# Mutational analysis of a minibinder against a thioesterase domain-containing protein

The target was the thioesterase domain-containing protein from Pararhizobium polonicum.

Target sequence: MKVLREEGGEVEISLRSRPELTNRKGDIHGGVLASLIDLAASRATRSLGELKGVSTVTLLTNYIAPAQGDITIRATVLKAGRSTSFVDVRICNADGDLAATGSITLRIIR

Starting binder sequence: DEEEESSSFSKMFDKFFEAFISFLDLFNKVKENGNDPELKEELRESFDKFSSAYGGFSEIANAFARALLEQALS

A model of the two together, with the target as the first chain:
């Protein structure tokens, strides 16, 4: 896994598919995608400045198309207030097609 | 210390991800080998180690891993 960008509320992560992440059809498990979405949102929020941690309040995922092969995860903080961060996450397949989206609300712990 | 905390988070993220991968690999082996009780016990042990070390780091991943464990043991 490679972090290609992590600054200013933007995170871009490149992940090579591994057989361990997939079902028999080669599709990455939805739970793995949700976990990546959550962690990418946390990293994006942390990239804005110092904080002790984050706690996920809400995570909504949409599985648009099968995630197969190498994927790119892009997280963008839409707004970070004093105690709350709202993050948009997109997961795309290698061909650029959208595989999943996430809408995350994090509590900021200062 | 800011730099130390940031470095610690990045190191924990990498260790978490490799532990998650290891659990998923064992889960897949259990699914492929059906009723092997030794693999099921290994999976339970793998979950316990993962959850103990990283359950607080990612509650989403922990909940997912627990669901997979329960599916495999049912």
């Amino acid at each position: 896994m490679k972090v290609l960008r992590e600054e200013g509320g933007e995170v871009e992560i490149s992940l090579r598919s591994r057989p361990e992440l997939t079902n028999r059809k080669g599709d990455i498990h939805g739970g793995v995608l949700a976990s990546l979405i959550d962690l990418a949102a946390s990293r994006a929020t942390r990239s804005l400045g110092e904080l002790k941690g984050v706690s996920t309040v809400t995570l909504l995922t949409n599985y648009i198309a099968p995630a197969q092969g190498d994927i790119t995860i892009r997280a963008t903080v839409l707004k970070a207030g004093r105690s709350t961060s709202f993050v948009d996450v997109r997961i795309c397949n290698a061909d650029g097609d959208l595989a999943a989206t996430g809408s995350i609300t994090l509590r900021i712990i200062r | 210390d800011e730099e130390e905390e940031s470095s610690s988070f990045s190191k924990m993220f990498d260790k978490f991800f490799e532990a998650f991968i290891s659990f998923l690999d064992l889960f897949n082996k259990v699914k492929e080998n059906g009723n092997d009780p030794e693999l099921k016990e290994e999976l339970r042990e793998s979950f316990d180690k993962f959850s103990s070390a990283y359950g607080g780091f990612s509650e989403i991943a922990n909940a997912f891993a627990r669901a997979l464990l329960e599916q495999a043991l049912s």

All structures and effects on binding were computed, and none was tested experimentally.

## 1. Candidate F13->M/F27->M

In the starting binder's first helix, F13 packed against target M1 and L39, while F27 had no stable target contact. The prediction for F13->M/F27->M was that binding went down, and the candidate was dropped. Binder M13 touched target M1 and R43 but no longer L39, and M27 stayed off the interface. Losing the ring at position 13 may have loosened the packing, although the mutations were not separated.

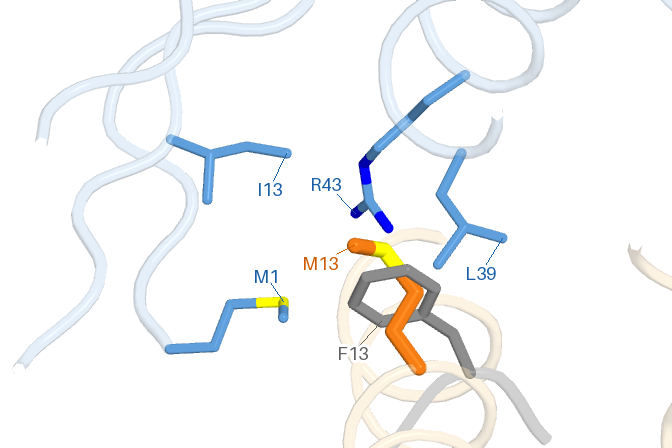
F13->M near target M1, L39 and R43, with the old side chain gray, the new one orange and target residues blue. Only one of the repeated predictions is pictured each time, with dashes for its possible hydrogen bonds; the text counts only contacts that most of the models share.

## 2. Candidate E2->Q/F17->M/N28->I

Binder E2 was a loop residue without a steady partner. In helix 1, F17 rested on target M1 and L15, and N28 hydrogen-bonded to the backbone of target E20. Relative to the starting design, these mutations greatly weakened the predicted association and were discarded. No reliable bound arrangement emerged. Loss of the aromatic packing or of the hydrogen bond could have contributed.

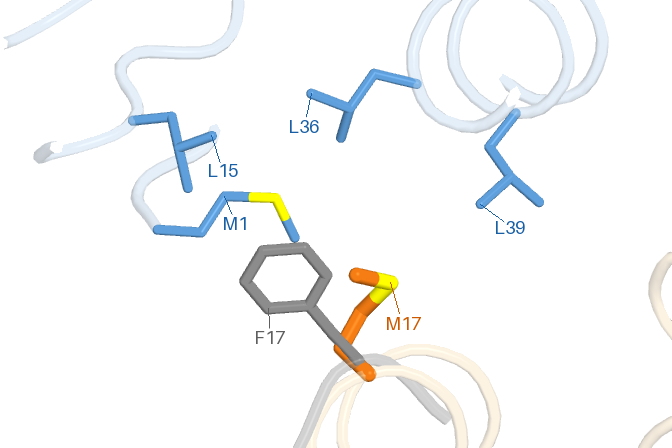
F17->M superimposed on the earlier pose, with target M1, L15, L36 and L39.

## 3. Candidate F13->Y/N28->K

This candidate replaced binder F13, which lay against target M1 and L39, and N28, which bonded to the target E20 backbone. Predicted binding after F13->Y/N28->K improved, making this the best design so far.

Y13 packed against target L39, S42, R43 and R46 and hydrogen-bonded to R46. K28 touched target P19 and bonded to the backbones of P19 and T22. Tyrosine plausibly suited a site mixing hydrophobic and polar groups, while lysine's length could have helped it reach backbone carbonyls. Neither mutation could be credited alone.

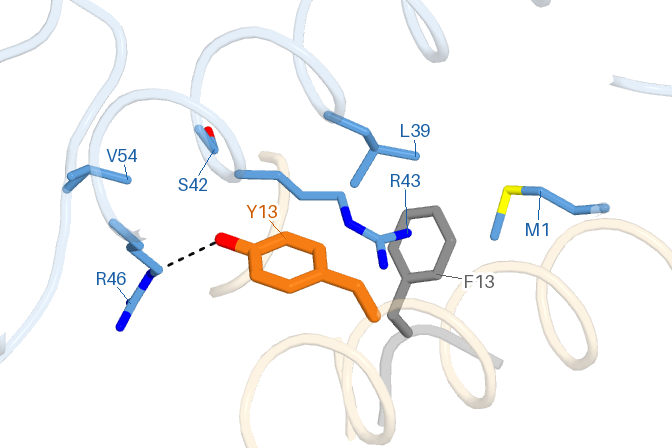
F13->Y with target M1, L39, S42, R43 and R46.

## 4. Candidate Y13->R/E59->R

Binder Y13 sat among target L39, S42, R43 and R46, and E59 in helix 3 hydrogen-bonded to target S55. For Y13->R/E59->R, the computed call was that binding fell sharply, and neither was kept. The binder could not be placed with confidence. An arginine at position 13 may have been repelled by target R43 and R46, but the share due to position 59 was unknown.

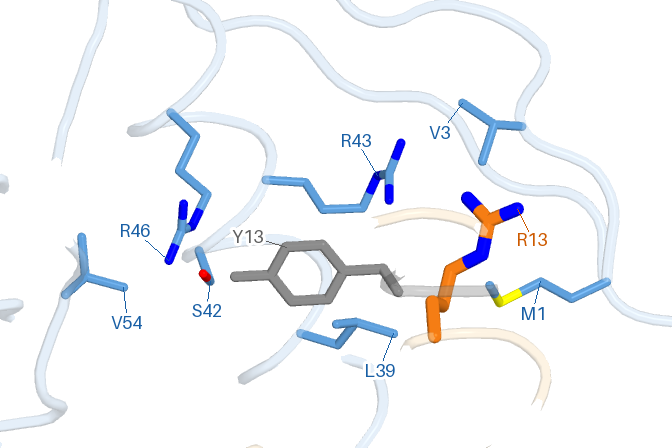
Y13->R with target L39, S42, R43 and R46.

## 5. Candidate F9->W

Binder F9, near the start of helix 1, touched target R46. Relative to the best design so far, F9->W strengthened the predicted association and was carried forward. W9 retained that contact and extended to target E6, R43 and S47. The larger indole probably covered more of this surface, where arginine side chains offer good packing partners for an aromatic ring.

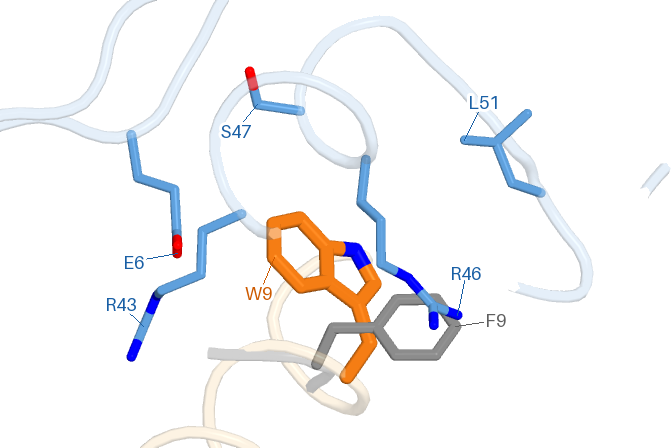
F9->W with target E6, R43, R46 and S47.

## 6. Candidate E18->D

Binder E18 in helix 1 had formed a salt bridge with target R18 in the starting model, but had no persistent contact in the best design so far. Modeled binding after E18->D was essentially unchanged, and glutamate was retained. D18 also lacked a steady partner, suggesting that the length of this acidic side chain mattered little.

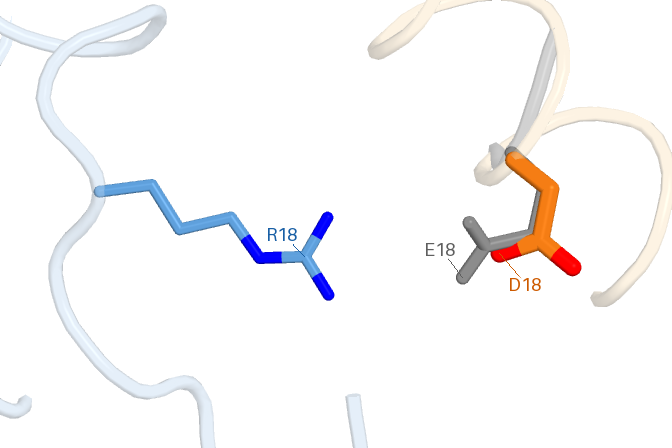
E18->D with target R18.

## 7. Candidate F16->M/I21->V

In binder helix 1, F16 contacted target L39, and I21 contacted target E20 and L21. The prediction for F16->M/I21->V was that binding went up, so both mutations were adopted. M16 still met target L39, while V21 kept target E20 but lost L21. The contacts did not explain the gain or show which mutation produced it.

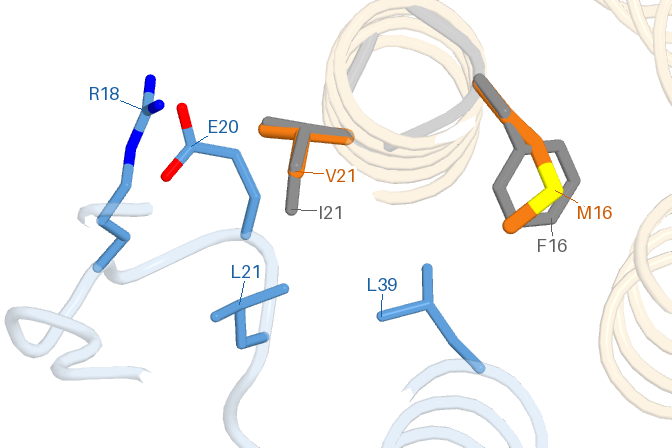
F16->M/I21->V with target R18, E20, L21 and L39.

## 8. Candidate Y13->W/L24->Y/F64->L

Binder Y13 packed among target L39, S42, R43 and R46, bonding to the last. L24 in helix 1 touched target E20, and F64 in helix 3 lay against target H29, G31 and V32. Compared with the best design so far, the combination greatly weakened the computed association and was set aside. It yielded no dependable pose. Crowding at positions 13 or 24, or loss of the ring at 64, may have been responsible.

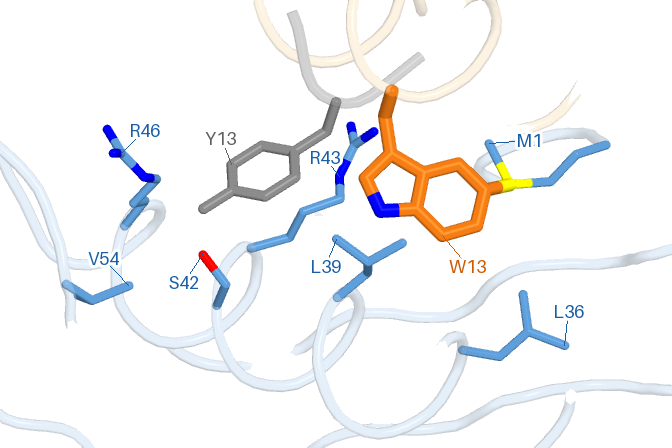
Y13->W with target L39, S42, R43 and R46.

## 9. Candidate E5->S/E59->K/F64->Y

Binder loop residue E5 had no lasting contact, E59 only grazed target D38, S55 and T56, and F64 rested on target H29, G31 and V32. Predicted binding after E5->S/E59->K/F64->Y improved, and all were carried forward.

K59 hydrogen-bonded to target S55 and the T56 backbone and packed against T56, while neighboring binder I60 gained contact with target L59. Y64 kept target G31 and V32 but not H29, and S5 remained unengaged. Replacing a negative charge near target D38 with a long, positive hydrogen-bond donor was a plausible benefit, though it was not tested alone.

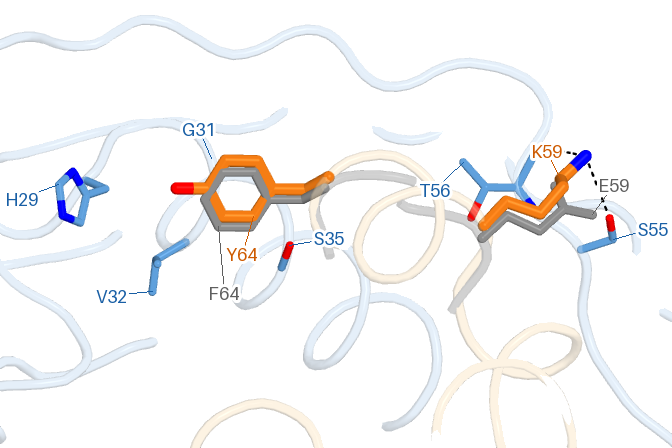
E59->K/F64->Y with target H29, G31, V32, S55 and T56.

## 10. Candidate L24->Y

Binder L24 packed against target E20. For L24->Y alone, the computed call was a large drop in binding, so leucine stayed. Y24 lay against target H29 instead, and binder Y64 also gained packing and a hydrogen bond there, while binder F20 lost target S35. The bulkier ring apparently shifted the interface at a cost that the new contacts did not repay. It may also have contributed to the result for candidate 8.

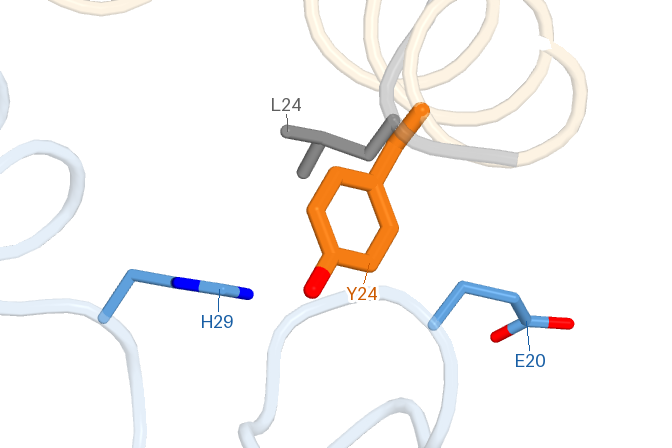
L24->Y with target E20 and H29, the old binder superimposed on the new pose.

## 11. Candidate A61->Q

Binder A61 in helix 3 made only marginal contact with target S35. Relative to the best design so far, A61->Q weakened the predicted association and was not retained. Q61 packed against S35, but binder Y13 lost its hydrogen bond to target R46, and binder M16 and K59 lost their packing on target L39 and T56, respectively. The longer side chain may have acted as a wedge between the surfaces.

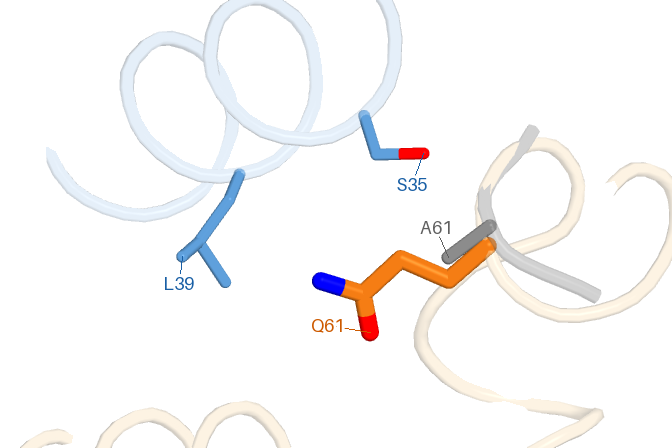
A61->Q with target S35 and L39.

## 12. Candidate F17->V

Binder F17 occupied a hydrophobic patch formed by target M1, L15, L36 and L39. Modeled binding after F17->V was greatly reduced, and phenylalanine was kept. The complex had no well-defined arrangement. Valine was probably too short to span the patch, and its lower helix propensity may have added to the cost.

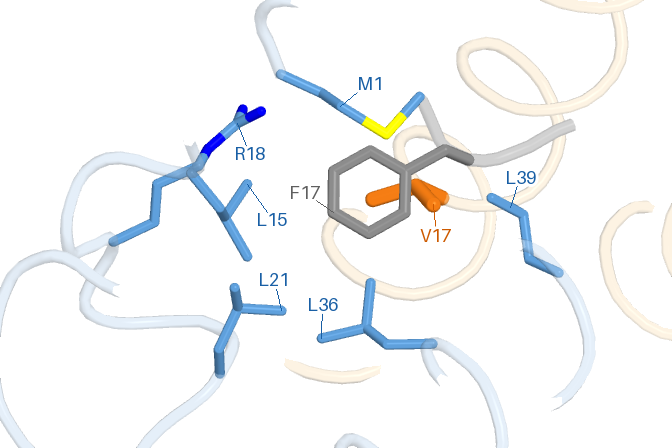
F17->V superimposed on the earlier pose, with target M1, L15, L36 and L39.

## 13. Candidate Y13->Q/E18->D

Binder Y13 contacted target L39, S42, R43 and R46, with a hydrogen bond to R46, and E18 now formed a salt bridge with target R18. The prediction for Y13->Q/E18->D was that binding fell steeply, and the pair was rejected.

Q13 touched target L39 and R43, bonding to R43 and the L39 backbone, but lost S42 and R46. Binder W9 lost target E6 and S47, and D18 scarcely reached target R18. Because E18->D had been neutral earlier, loss of the ring was the likelier cause, although that earlier comparison involved no salt bridge.

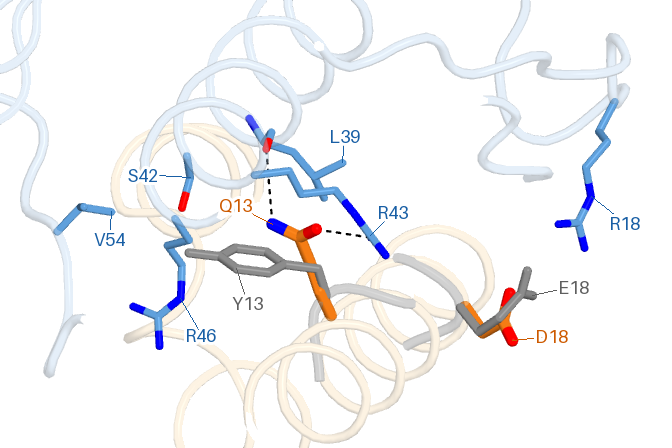
Y13->Q/E18->D with target R18, L39, S42, R43 and R46.

## 14. Candidate D25->H/K28->M/Y64->R

Binder D25 in helix 1 lay against the like-charged target E20, K28 bonded to the target P19 backbone, and Y64 covered target G31 and V32. Against the best design so far, these mutations greatly weakened the predicted association and were abandoned. No trustworthy pose was obtained. Methionine could not supply lysine's hydrogen bond, and arginine may have fitted the nonpolar patch poorly, but the individual effects were unresolved.

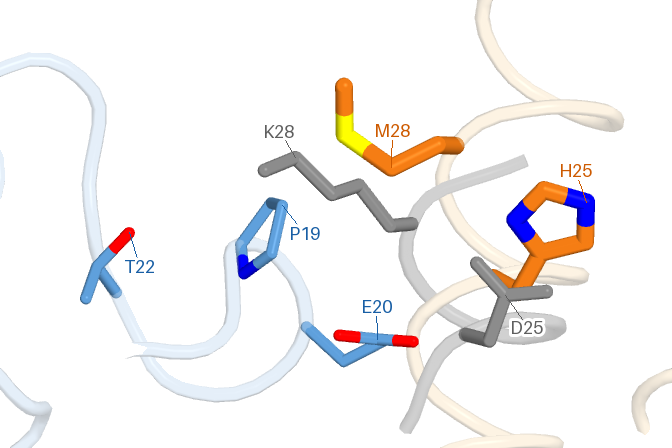
D25->H/K28->M superimposed on the earlier pose, with target P19, E20 and T22.

## 15. Candidate D36->S/G56->K/Q71->E

Binder D36 in a loop and Q71 in helix 3 had no steady target contacts, while G56 in helix 2 brushed target V54. Computed binding after D36->S/G56->K/Q71->E was much reduced, and none was adopted. The binder's placement was uncertain, and the sparse original contacts did not explain the loss. One possibility was that lysine disturbed the local packing or backbone geometry allowed by glycine.

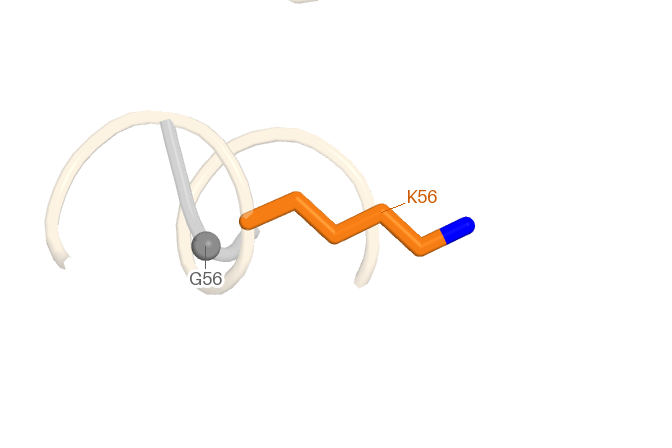
G56->K superimposed on the earlier pose, with no target residue near enough to be drawn.

## 16. Candidate S10->K/F20->S/A61->H

In binder helix 1, S10 hydrogen-bonded to target E6 and R43, and F20 packed against target S35, which binder A61 lightly touched. The computed call for S10->K/F20->S/A61->H was a large fall in binding, leaving the best design so far unchanged. No convincing complex was found. Lost serine hydrogen bonds, a cavity at position 20 and crowding at position 61 were all possible causes, the last consistent with A61->Q.

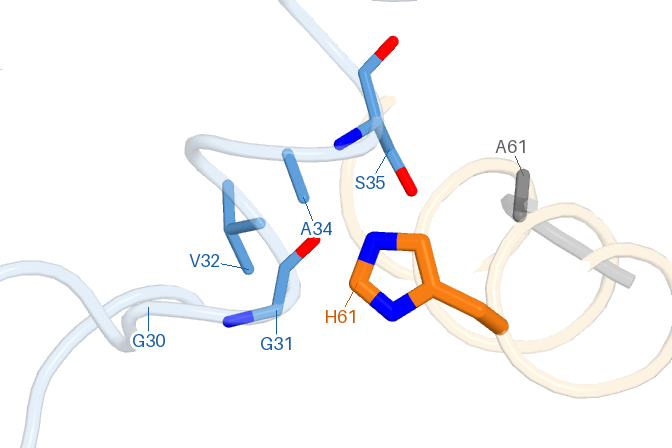
A61->H with target G31, V32, A34 and S35.

## 17. Candidate E4->G/D25->G/F57->L

Binder loop residue E4 had no stable partner, D25 lay against the similarly acidic target E20, and F57 in helix 2 skimmed target S42 and R46. Relative to the best design so far, E4->G/D25->G/F57->L strengthened the predicted association and was accepted.

The new residues made only glancing contacts: G4 with target E50, G25 with target E20, and L57 with target S42 and R46. Binder Y13 lost its hydrogen bond to target R46. Removing acidic side chains near the target glutamates may have relieved repulsion, but no mutation was isolated.

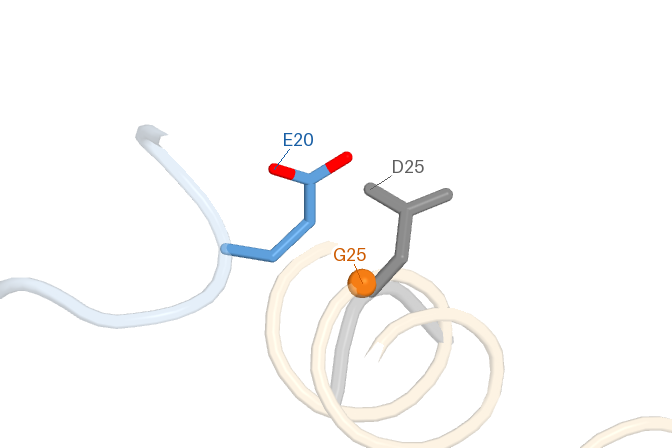
D25->G with target E20.

## Final design and interface preferences

Candidate 17 was the best design overall, with a confidently modeled interface and far better predicted binding than the start. It carried E4->G/E5->S/F9->W/F13->Y/F16->M/I21->V/D25->G/N28->K/F57->L/E59->K/F64->Y.

Final binder sequence: DEEGSSSSWSKMYDKMFEAFVSFLGLFKKVKENGNDPELKEELRESFDKFSSAYGGLSKIANAYARALLEQALS

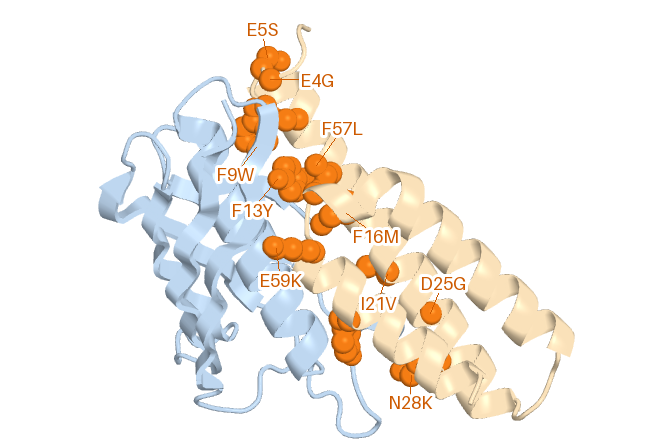
The final complex, with the target pale blue, the binder pale orange and side chains differing from the start shown as orange spheres.

The predictions favored an aromatic face on binder helix 1: tryptophan at position 9 and tyrosine at 13 against target R43 and R46, and phenylalanine at 17 on target M1, L15 and L36. Single mutations supported the choices at 9 and 17 most directly. At 13, ring packing appeared more important than the hydrogen bond, which the final design lacked. Nonpolar M16, F20, V21 and L24 continued this face, and helix 3 added I60 against target A34, D38 and L59, and an aromatic Y64 over target G31 and V32.

The favored design also matched the surrounding polar groups. Its lysines at 28 and 59 donated hydrogen bonds to the target backbone, S10 bonded to target E6 and R43, D14 formed a salt bridge with target R43, and S58 bonded to target D38. These roles rested on modeled contacts or combined mutations.

The predictions disfavored a short side chain at binder position 17, a bulky ring at 24 and enlargement of A61. Less directly, they argued against losing the ring at 13 and against acidic residues at 25 and 59, near target E20 and D38. Added contacts were not favored when they came at the expense of the existing packing.